User: The target is a DUF6455 domain-containing protein from Marivita: MTEELNHSRWRPLGDTGVHFWLVQRMAKTCGVNTAQAAREGDIVEQEWVDMVQRCRSCQWVNGCERWLDRTDIDSSATPPADCLNADLLHLLSKRQNDGTE

The starting antibody Fv is: VH: QVQLVQSGAEVKKPGASVKVSCKASGYTITLYYFHWVRQAPGQGLEWMGRITPSVGITKYAPRLQDRVTMTRDTSTSTVYMELSSLRSEDTAVYYCARAILMNPFDYWGQGTTVTVSS VL: DVVMTQSPLSLPVTLGQPASISCKSSQSLLAGVGSHYLHWFQQRPGQSPRRLIYKLSNRASGVPDRFSGSGSGTDFTLKISRVEAEDVGVYYCMQNLQHPSTFGQGTRLEIK

Predicted structure:
């Protein structure tokens, strides 16, 4: 149970391990094959690091988990607008669906 | 401190090739894309292509894809751009820059002047 | 290729006055729900380009807050609220949404 500090305007970042897996689940559910993107040079490691850090700052974690739980992981769903990585996941999905150069 | 240091100026004749280097320091080069951008005298910027150093995969501007080759040597933190079959219109300053998709071109090299003349 | 068209191509400005540079793209640069893959660069005389603004409105590190970017879809604007002498140079918009990346033709800012 996460305790919110009502005396501070600052929140600690979310756990790296939790958000690493949330990013992985979101990418898979949105039809992004992250291993393929890495092999083909369509994403660099710093982009991946930044995706996890954005996810760690997200205030929609409970909504994200509920969305992931109700959405078929194989659906290639459109990334939800509340996800801080939605634009990047959309771009990566388009590039993988559009095929080669 | 992130720094991109390019090789020195070159003078070439039409039909020759030129290879420009860009040495990175202050970070691990496999974390970012490298791009090459050129600028003819008095003209604007033209994107030439990019390389993903971790895997060596490249994407080139269609106008240049038959003549440009980009390579890397991760052991020396250096990327290279080679342009073949040089013409006078290839006279330009050639820049390297690093990027990620969401945050492109945050650091640039100092530029390398290539002059192609008969 | 996405064509990026800047106007004006030459912009003389009095010190301390505002400046505004337009960039129009031949295709929408919007990705997802709100990010535009439109970036602004400054090139001072004799120097390498330097990034000012990335993804429409994000000011790069070390860029004064008198610089701002805005726009939507295909129409974008770089504003300088009060021009200083150090702002002399050429300004470029650039898109990296569609391959190949393309730049506008540049706007030369001069102090009159």

How does it sit?

Expert: With H: and L: marking the antibody's sequentially numbered heavy and light chains, and target residues unprefixed, CDR-H1 and CDR-H2 lie along Glu40 to Gln46. CDR-H3 bridges the helices bearing Glu47 and Leu88, while CDR-L1 meets Ala81, Asp87 and Leu91. All structures and binding effects here are computed, not measured.

User: In CDR-H1, H:Leu31 touches Glu45 and hydrogen-bonds to Gln46, backbone to backbone; L:Ser101 in CDR-L3 has no steady contact. Do glycine in place of H:Leu31 and tyrosine in place of L:Ser101 improve recognition?

Expert: Yes, predicted recognition improves, and this mutant becomes the parent sequence. Glycine keeps the backbone bond, tyrosine grazes Arg95, and L:Leu97 gains contact with Lys94. The H:Leu31 side chain seems dispensable, though neither mutation can be credited alone.

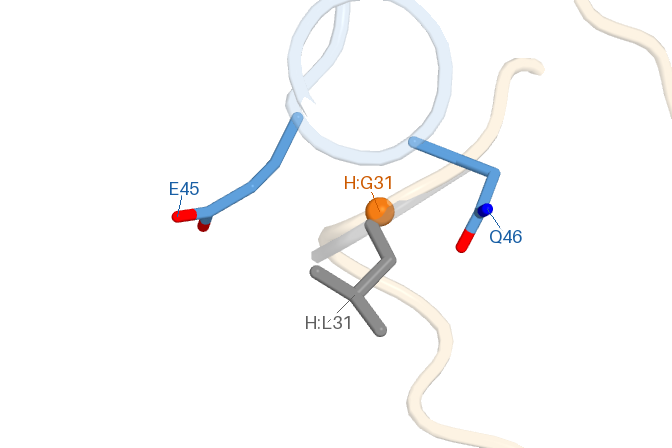
Glycine in place of H:Leu31 near Glu45 and Gln46, with the old residue gray, the new orange and the target blue. In every panel, a dashed line is a polar contact in that particular model; the text follows the consensus of the predictions, so the two can differ.

User: H:Val55 in CDR-H2 skims Ala38, Arg39 and Gly41; L:Tyr37 in CDR-L1 touches Leu91 and hydrogen-bonds to Asp87's backbone. Are proline and histidine in their respective places harmful or helpful?

Expert: Neither; the prediction is roughly neutral. Proline makes no steady contact and histidine keeps only Leu91, suggesting the tyrosine's bond matters little.

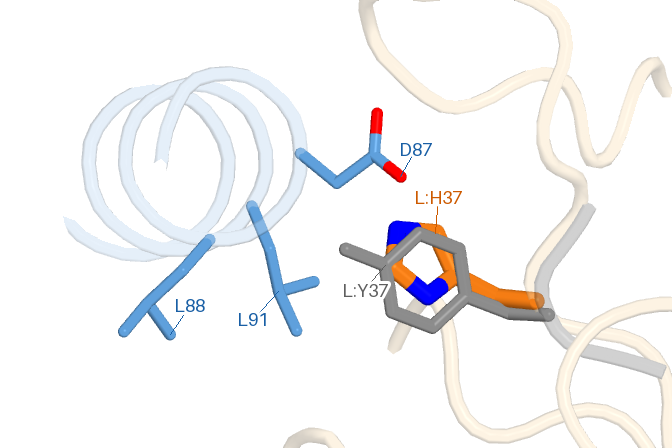
Histidine in place of L:Tyr37, with Asp87, Leu88 and Leu91.

User: L:Ala31 in CDR-L1 rests against His90. Should lysine in its place, with glutamine in place of L:Tyr101 beside Arg95, bind worse than the parent sequence?

Expert: No, binding is predicted to be about the same. Lysine keeps the His90 contact, and glutamine gives up only a marginal one.

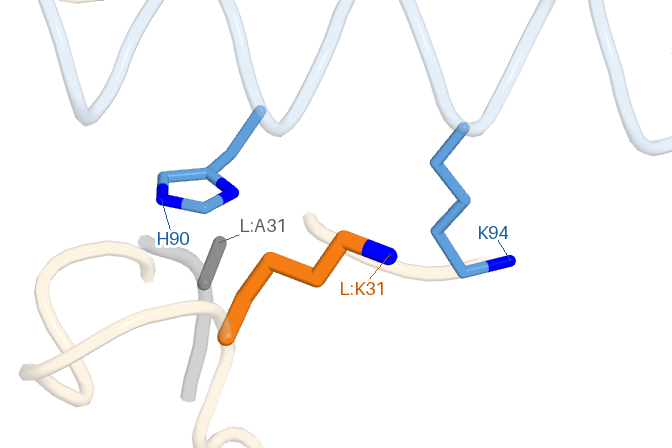
Lysine in place of L:Ala31, with His90 and Lys94.

User: L:His99 and L:Tyr101 both brush Arg95. What is the net effect of tyrosine and arginine in their respective places?

Expert: A net loss in predicted binding. Tyrosine still only brushes Arg95, and L:Leu97 loses Lys94. The new arginine puts positive charge near Arg95, so repulsion may contribute.

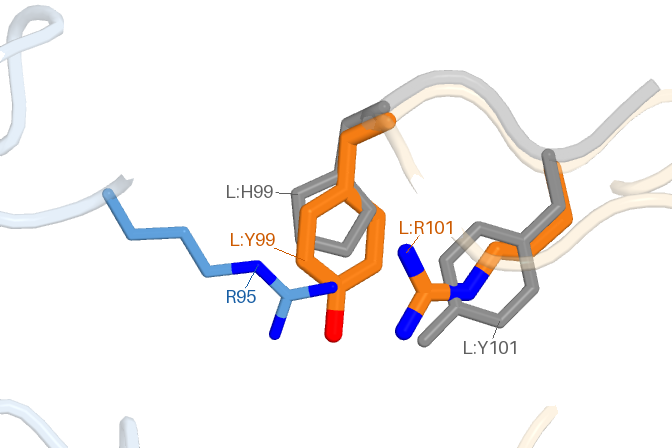
Tyrosine in place of L:His99 and arginine in place of L:Tyr101, with Arg95.

User: H:Tyr33 in CDR-H1 lies against Val44 and hydrogen-bonds to the backbone of Gly41, Asp42 and Ile43. Does serine in its place, with lysine in place of L:Tyr101, improve recognition?

Expert: No, modelled recognition worsens. Serine scarcely reaches Val44 and is probably too short to bond to that loop. Lysine makes no steady contact, but may share the blame.

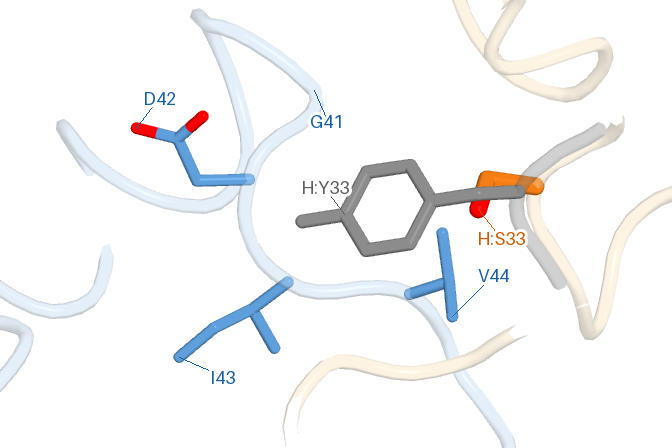
Serine in place of H:Tyr33, with Gly41 through Val44.

User: In CDR-H3, H:Ile100 contacts Val44, Gln46 and Glu47; H:Met102 touches Leu88 and bonds through its backbone to Glu47. Are lysine and isoleucine in their respective places harmful or helpful?

Expert: Harmful, by prediction. Lysine forms a salt bridge with Asp50 but leaves Val44; isoleucine keeps Leu88 but loses the Glu47 bond. The charge pair may not repay the cost of stripping water from lysine.

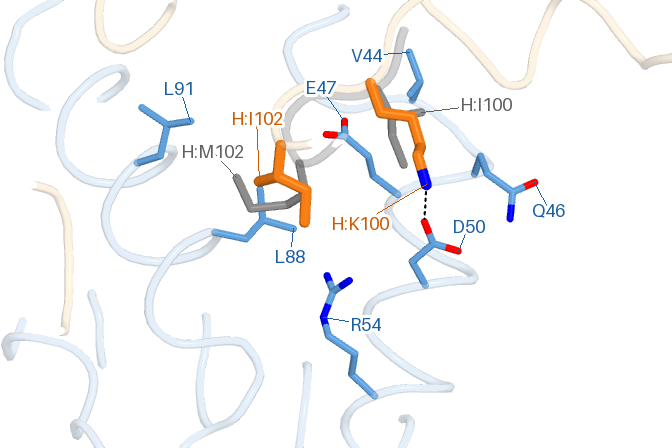
Lysine in place of H:Ile100 and isoleucine in place of H:Met102, with Glu47, Asp50 and Leu88.

User: Should glutamine in place of both L:His99 and L:Tyr101, each lightly touching Arg95, weaken binding?

Expert: No, expected binding is about the same. L:Gln99 settles against Arg95 while L:Gln101 loses touch. Uncharged polar side chains seem acceptable here.

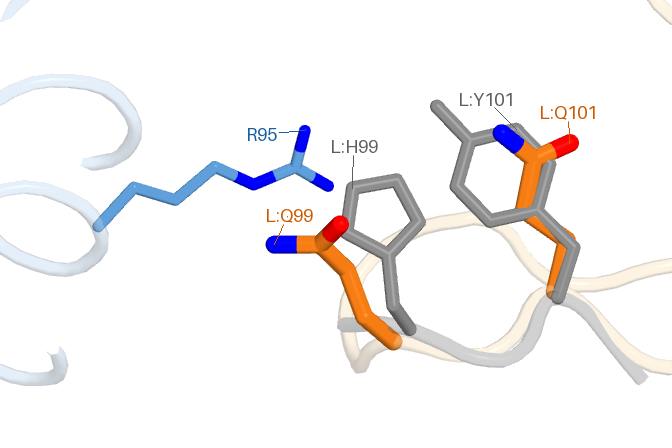
Glutamine in place of L:His99 and L:Tyr101, with Arg95.

User: H:Leu101 in CDR-H3 contacts Glu47, Leu88, Leu91 and Leu92. What is the net effect of isoleucine in its place, with histidine in place of L:Tyr101?

Expert: No net effect is predicted. Isoleucine retains Leu88 and Glu47, including a backbone bond to the latter, but loses the other leucines; histidine makes no steady contact. New CDR-L1 backbone bonds to Asp87 may compensate.

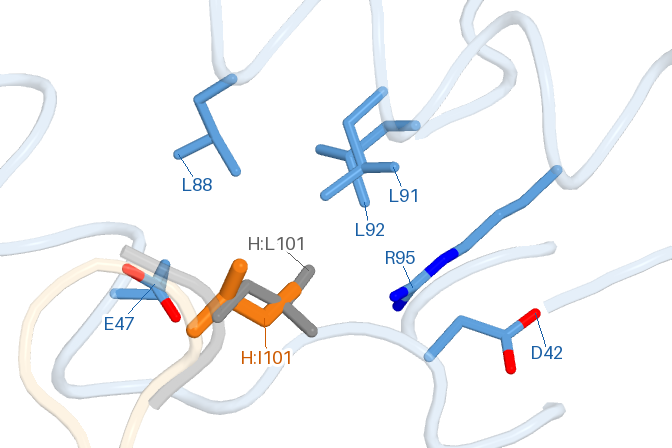
Isoleucine in place of H:Leu101, with Glu47, Leu88, Leu91 and Leu92.

User: Do tyrosine in place of H:Ile100, against Val44, Gln46 and Glu47, and lysine in place of L:Ala31, against His90, improve recognition?

Expert: No, predicted recognition worsens greatly. Tyrosine trades Val44 for a hydrogen bond to Asp50, while lysine adds contact with Lys94 and L:Leu97 loses it. This lysine is tolerated in an earlier mutant, so the bulky ring is the likelier cause.

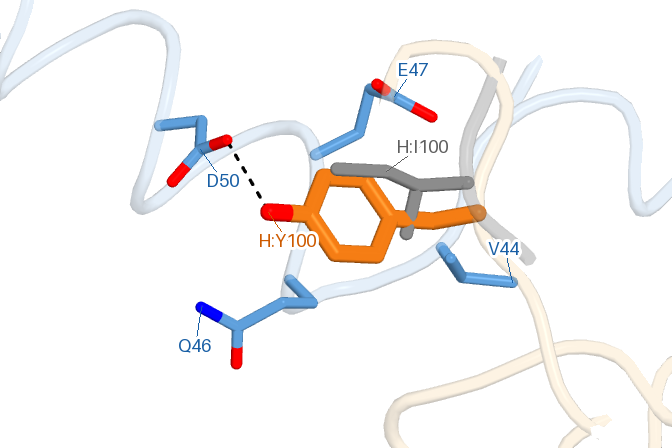
Tyrosine in place of H:Ile100, with Val44, Gln46, Glu47 and Asp50.

User: H:Tyr32 in CDR-H1 leans on Gln46, as does H:Ile100. What is the net effect of tryptophan and lysine in their respective places?

Expert: A large loss in computed binding. Tryptophan only grazes Val44 and Gln46, lysine again pairs with Asp50, and H:Met102 loses its Glu47 bond. Every replacement for H:Ile100 accompanies a loss, suggesting the site prefers a compact aliphatic side chain, though none is tested alone.

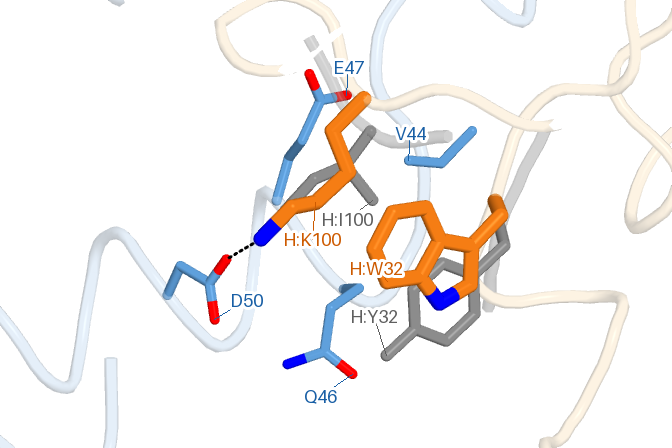
Tryptophan in place of H:Tyr32 and lysine in place of H:Ile100, with Gln46, Glu47 and Asp50.

User: L:Gln98 in CDR-L3 skims Lys94 and Arg95. Should tryptophan in its place, with methionine in place of H:Tyr32, bind worse than the parent sequence?

Expert: No, about the same in the model. Tryptophan rests on Lys94 and methionine keeps Gln46, so that contact apparently needs no ring.

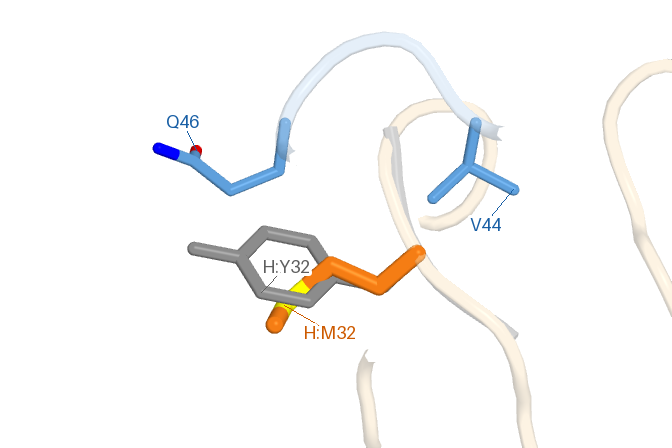
Methionine in place of H:Tyr32, with Val44 and Gln46.

User: In CDR-L1, L:Ala31 touches His90 and L:Ser35 hydrogen-bonds to Asp87. Do serine and histidine in their respective places improve recognition?

Expert: No; predicted recognition is essentially unaffected. Both new residues bond to Asp87, and L:Tyr37 adds a bond to His90. The contacts do not explain the lack of gain.

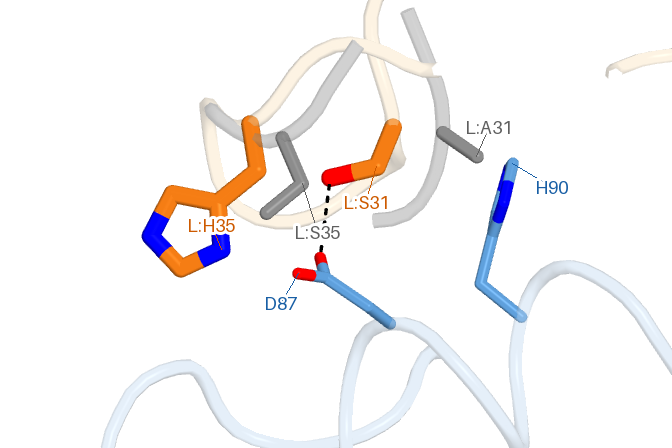
Serine in place of L:Ala31 and histidine in place of L:Ser35, with Asp87 and His90.

User: H:Phe34 in CDR-H1 has no steady target contact, while H:Ile57 in CDR-H2 presses on Glu40. Are isoleucine and alanine in their respective places harmful or helpful?

Expert: Helpful, by prediction, and this mutant becomes the parent sequence. Alanine just brushes Glu40 and Gly41. H:Tyr32 gains a hydrogen bond to Gln46 and H:Tyr33 trades its Gly41 bond for one to Glu47, although H:Ile100 leaves Val44. The smaller residues may let the loops resettle, but their contributions cannot be separated.

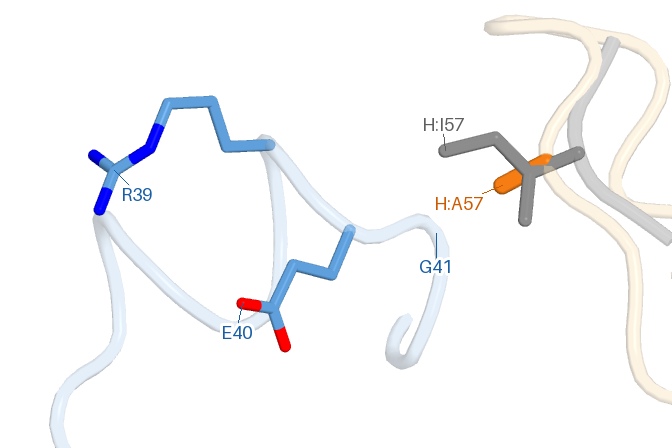
Alanine in place of H:Ile57, with Arg39, Glu40 and Gly41.

User: L:Tyr37 bonds to Asp87 and touches Leu91; the backbone of L:Asn96 in CDR-L3 bonds to Arg95. What is the net effect of phenylalanine and serine in their respective places?

Expert: No net effect on modelled binding. The Asp87 bond goes, as do the two new heavy-chain tyrosine bonds, while CDR-H3 regains contacts. Phenylalanine keeps Leu91 and serine keeps the backbone bond, which probably explains the tolerance.

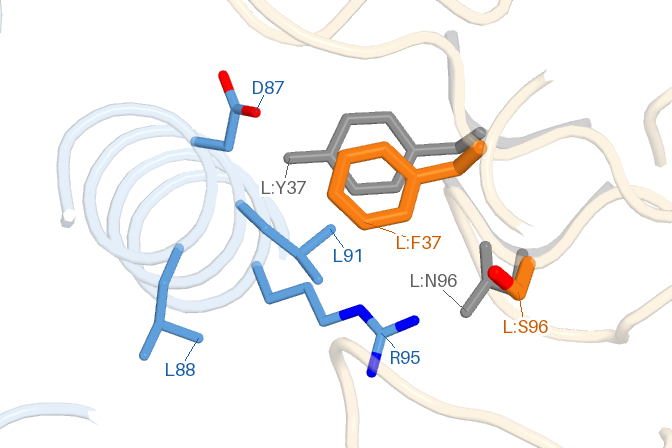
Phenylalanine in place of L:Tyr37 and serine in place of L:Asn96, with Asp87, Leu91 and Arg95.

User: H:Met102 now contacts Asp87 and Leu88, and L:Gln98 grazes Lys94. Should leucine and tyrosine in their respective places weaken binding?

Expert: No, similar binding is expected. Leucine keeps Leu88, tyrosine lies against Lys94, and L:Lys55 gains a salt bridge with Asp87. Another hydrophobic residue can apparently stand in for methionine.

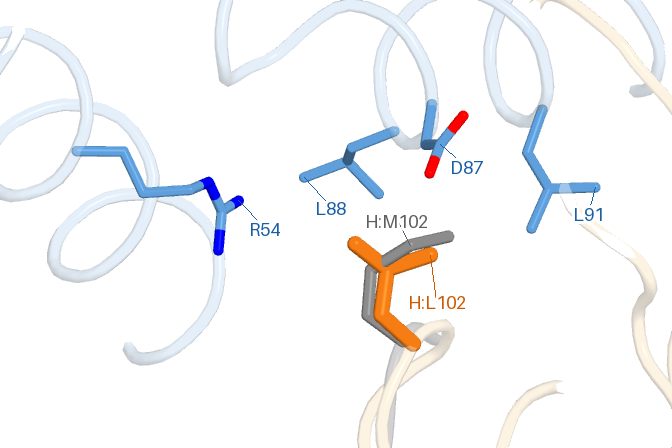
Leucine in place of H:Met102, with Asp87, Leu88 and Leu91.

User: H:Thr52 in CDR-H2 hydrogen-bonds to Gly41's backbone, as L:Tyr37 does to Asp87's. Do valine and phenylalanine in their respective places improve recognition?

Expert: No; computed recognition is about unchanged. Both bonds disappear but packing against Gly41 and Leu91 persists, so shape may matter more than these hydroxyls.

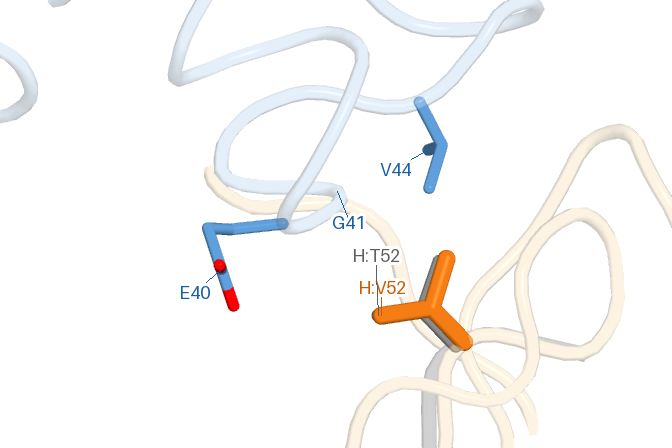
Valine in place of H:Thr52, with Glu40, Gly41 and Val44.

User: L:Ala31 now skims Asp87 and His90, and the backbone of L:Gly32 bonds to His90. Are tyrosine and serine in their respective places harmful or helpful?

Expert: Neither; the predicted effect is roughly neutral. Tyrosine rests on His90, serine only grazes Ala81, and L:Val33 and L:Ser35 lose their Asp87 bonds. A salt bridge from L:Lys55 to Asp87 may offset this.

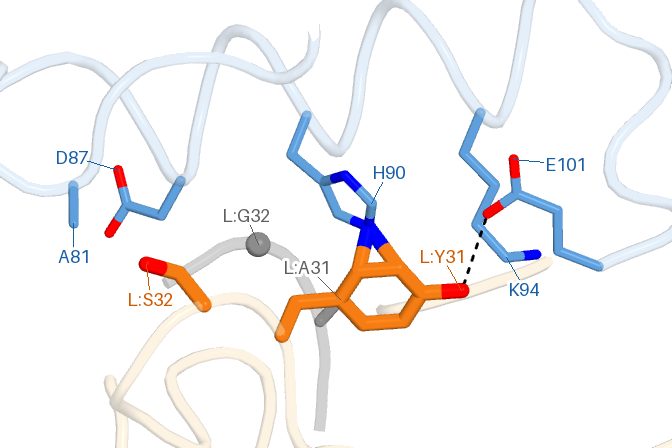
Tyrosine in place of L:Ala31 and serine in place of L:Gly32, with Ala81, Asp87 and His90.

User: Which design is best overall?

Expert: The one carrying H:Gly31, H:Ile34, H:Ala57 and L:Tyr101, predicted to bind far better than the start, with a confidently modelled interface: VH: QVQLVQSGAEVKKPGASVKVSCKASGYTITGYYIHWVRQAPGQGLEWMGRITPSVGATKYAPRLQDRVTMTRDTSTSTVYMELSSLRSEDTAVYYCARAILMNPFDYWGQGTTVTVSS VL: DVVMTQSPLSLPVTLGQPASISCKSSQSLLAGVGSHYLHWFQQRPGQSPRRLIYKLSNRASGVPDRFSGSGSGTDFTLKISRVEAEDVGVYYCMQNLQHPYTFGQGTRLEIK

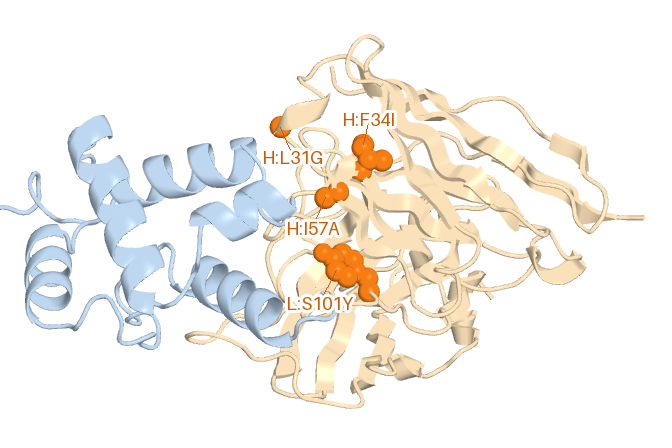
The final complex, with the target pale blue, the binder pale orange and side chains that differ from the start as orange spheres.

User: What does this target want from a binder?

Expert: The predictions favor a hydrophobic CDR-H3, with compact H:Ile100 against Gln46 and Glu47 and nonpolar residues at H:101 and H:102 against Leu88. They favor H:Tyr33 reaching the backbone of Asp42 and Ile43, with small residues at H:31 and H:57 and isoleucine at H:34, though these preferences all come from paired mutations.

In the light chain, they favor a ring at L:37 against Leu91 and uncharged residues near Arg95, to which L:Tyr101 hydrogen-bonds in the final model. CDR-L1 can engage Asp87 in several ways. The predictions argue against lysine or tyrosine at H:100, serine at H:33 and positive charge at L:101, and an added hydrogen bond or salt bridge does not by itself promise a gain.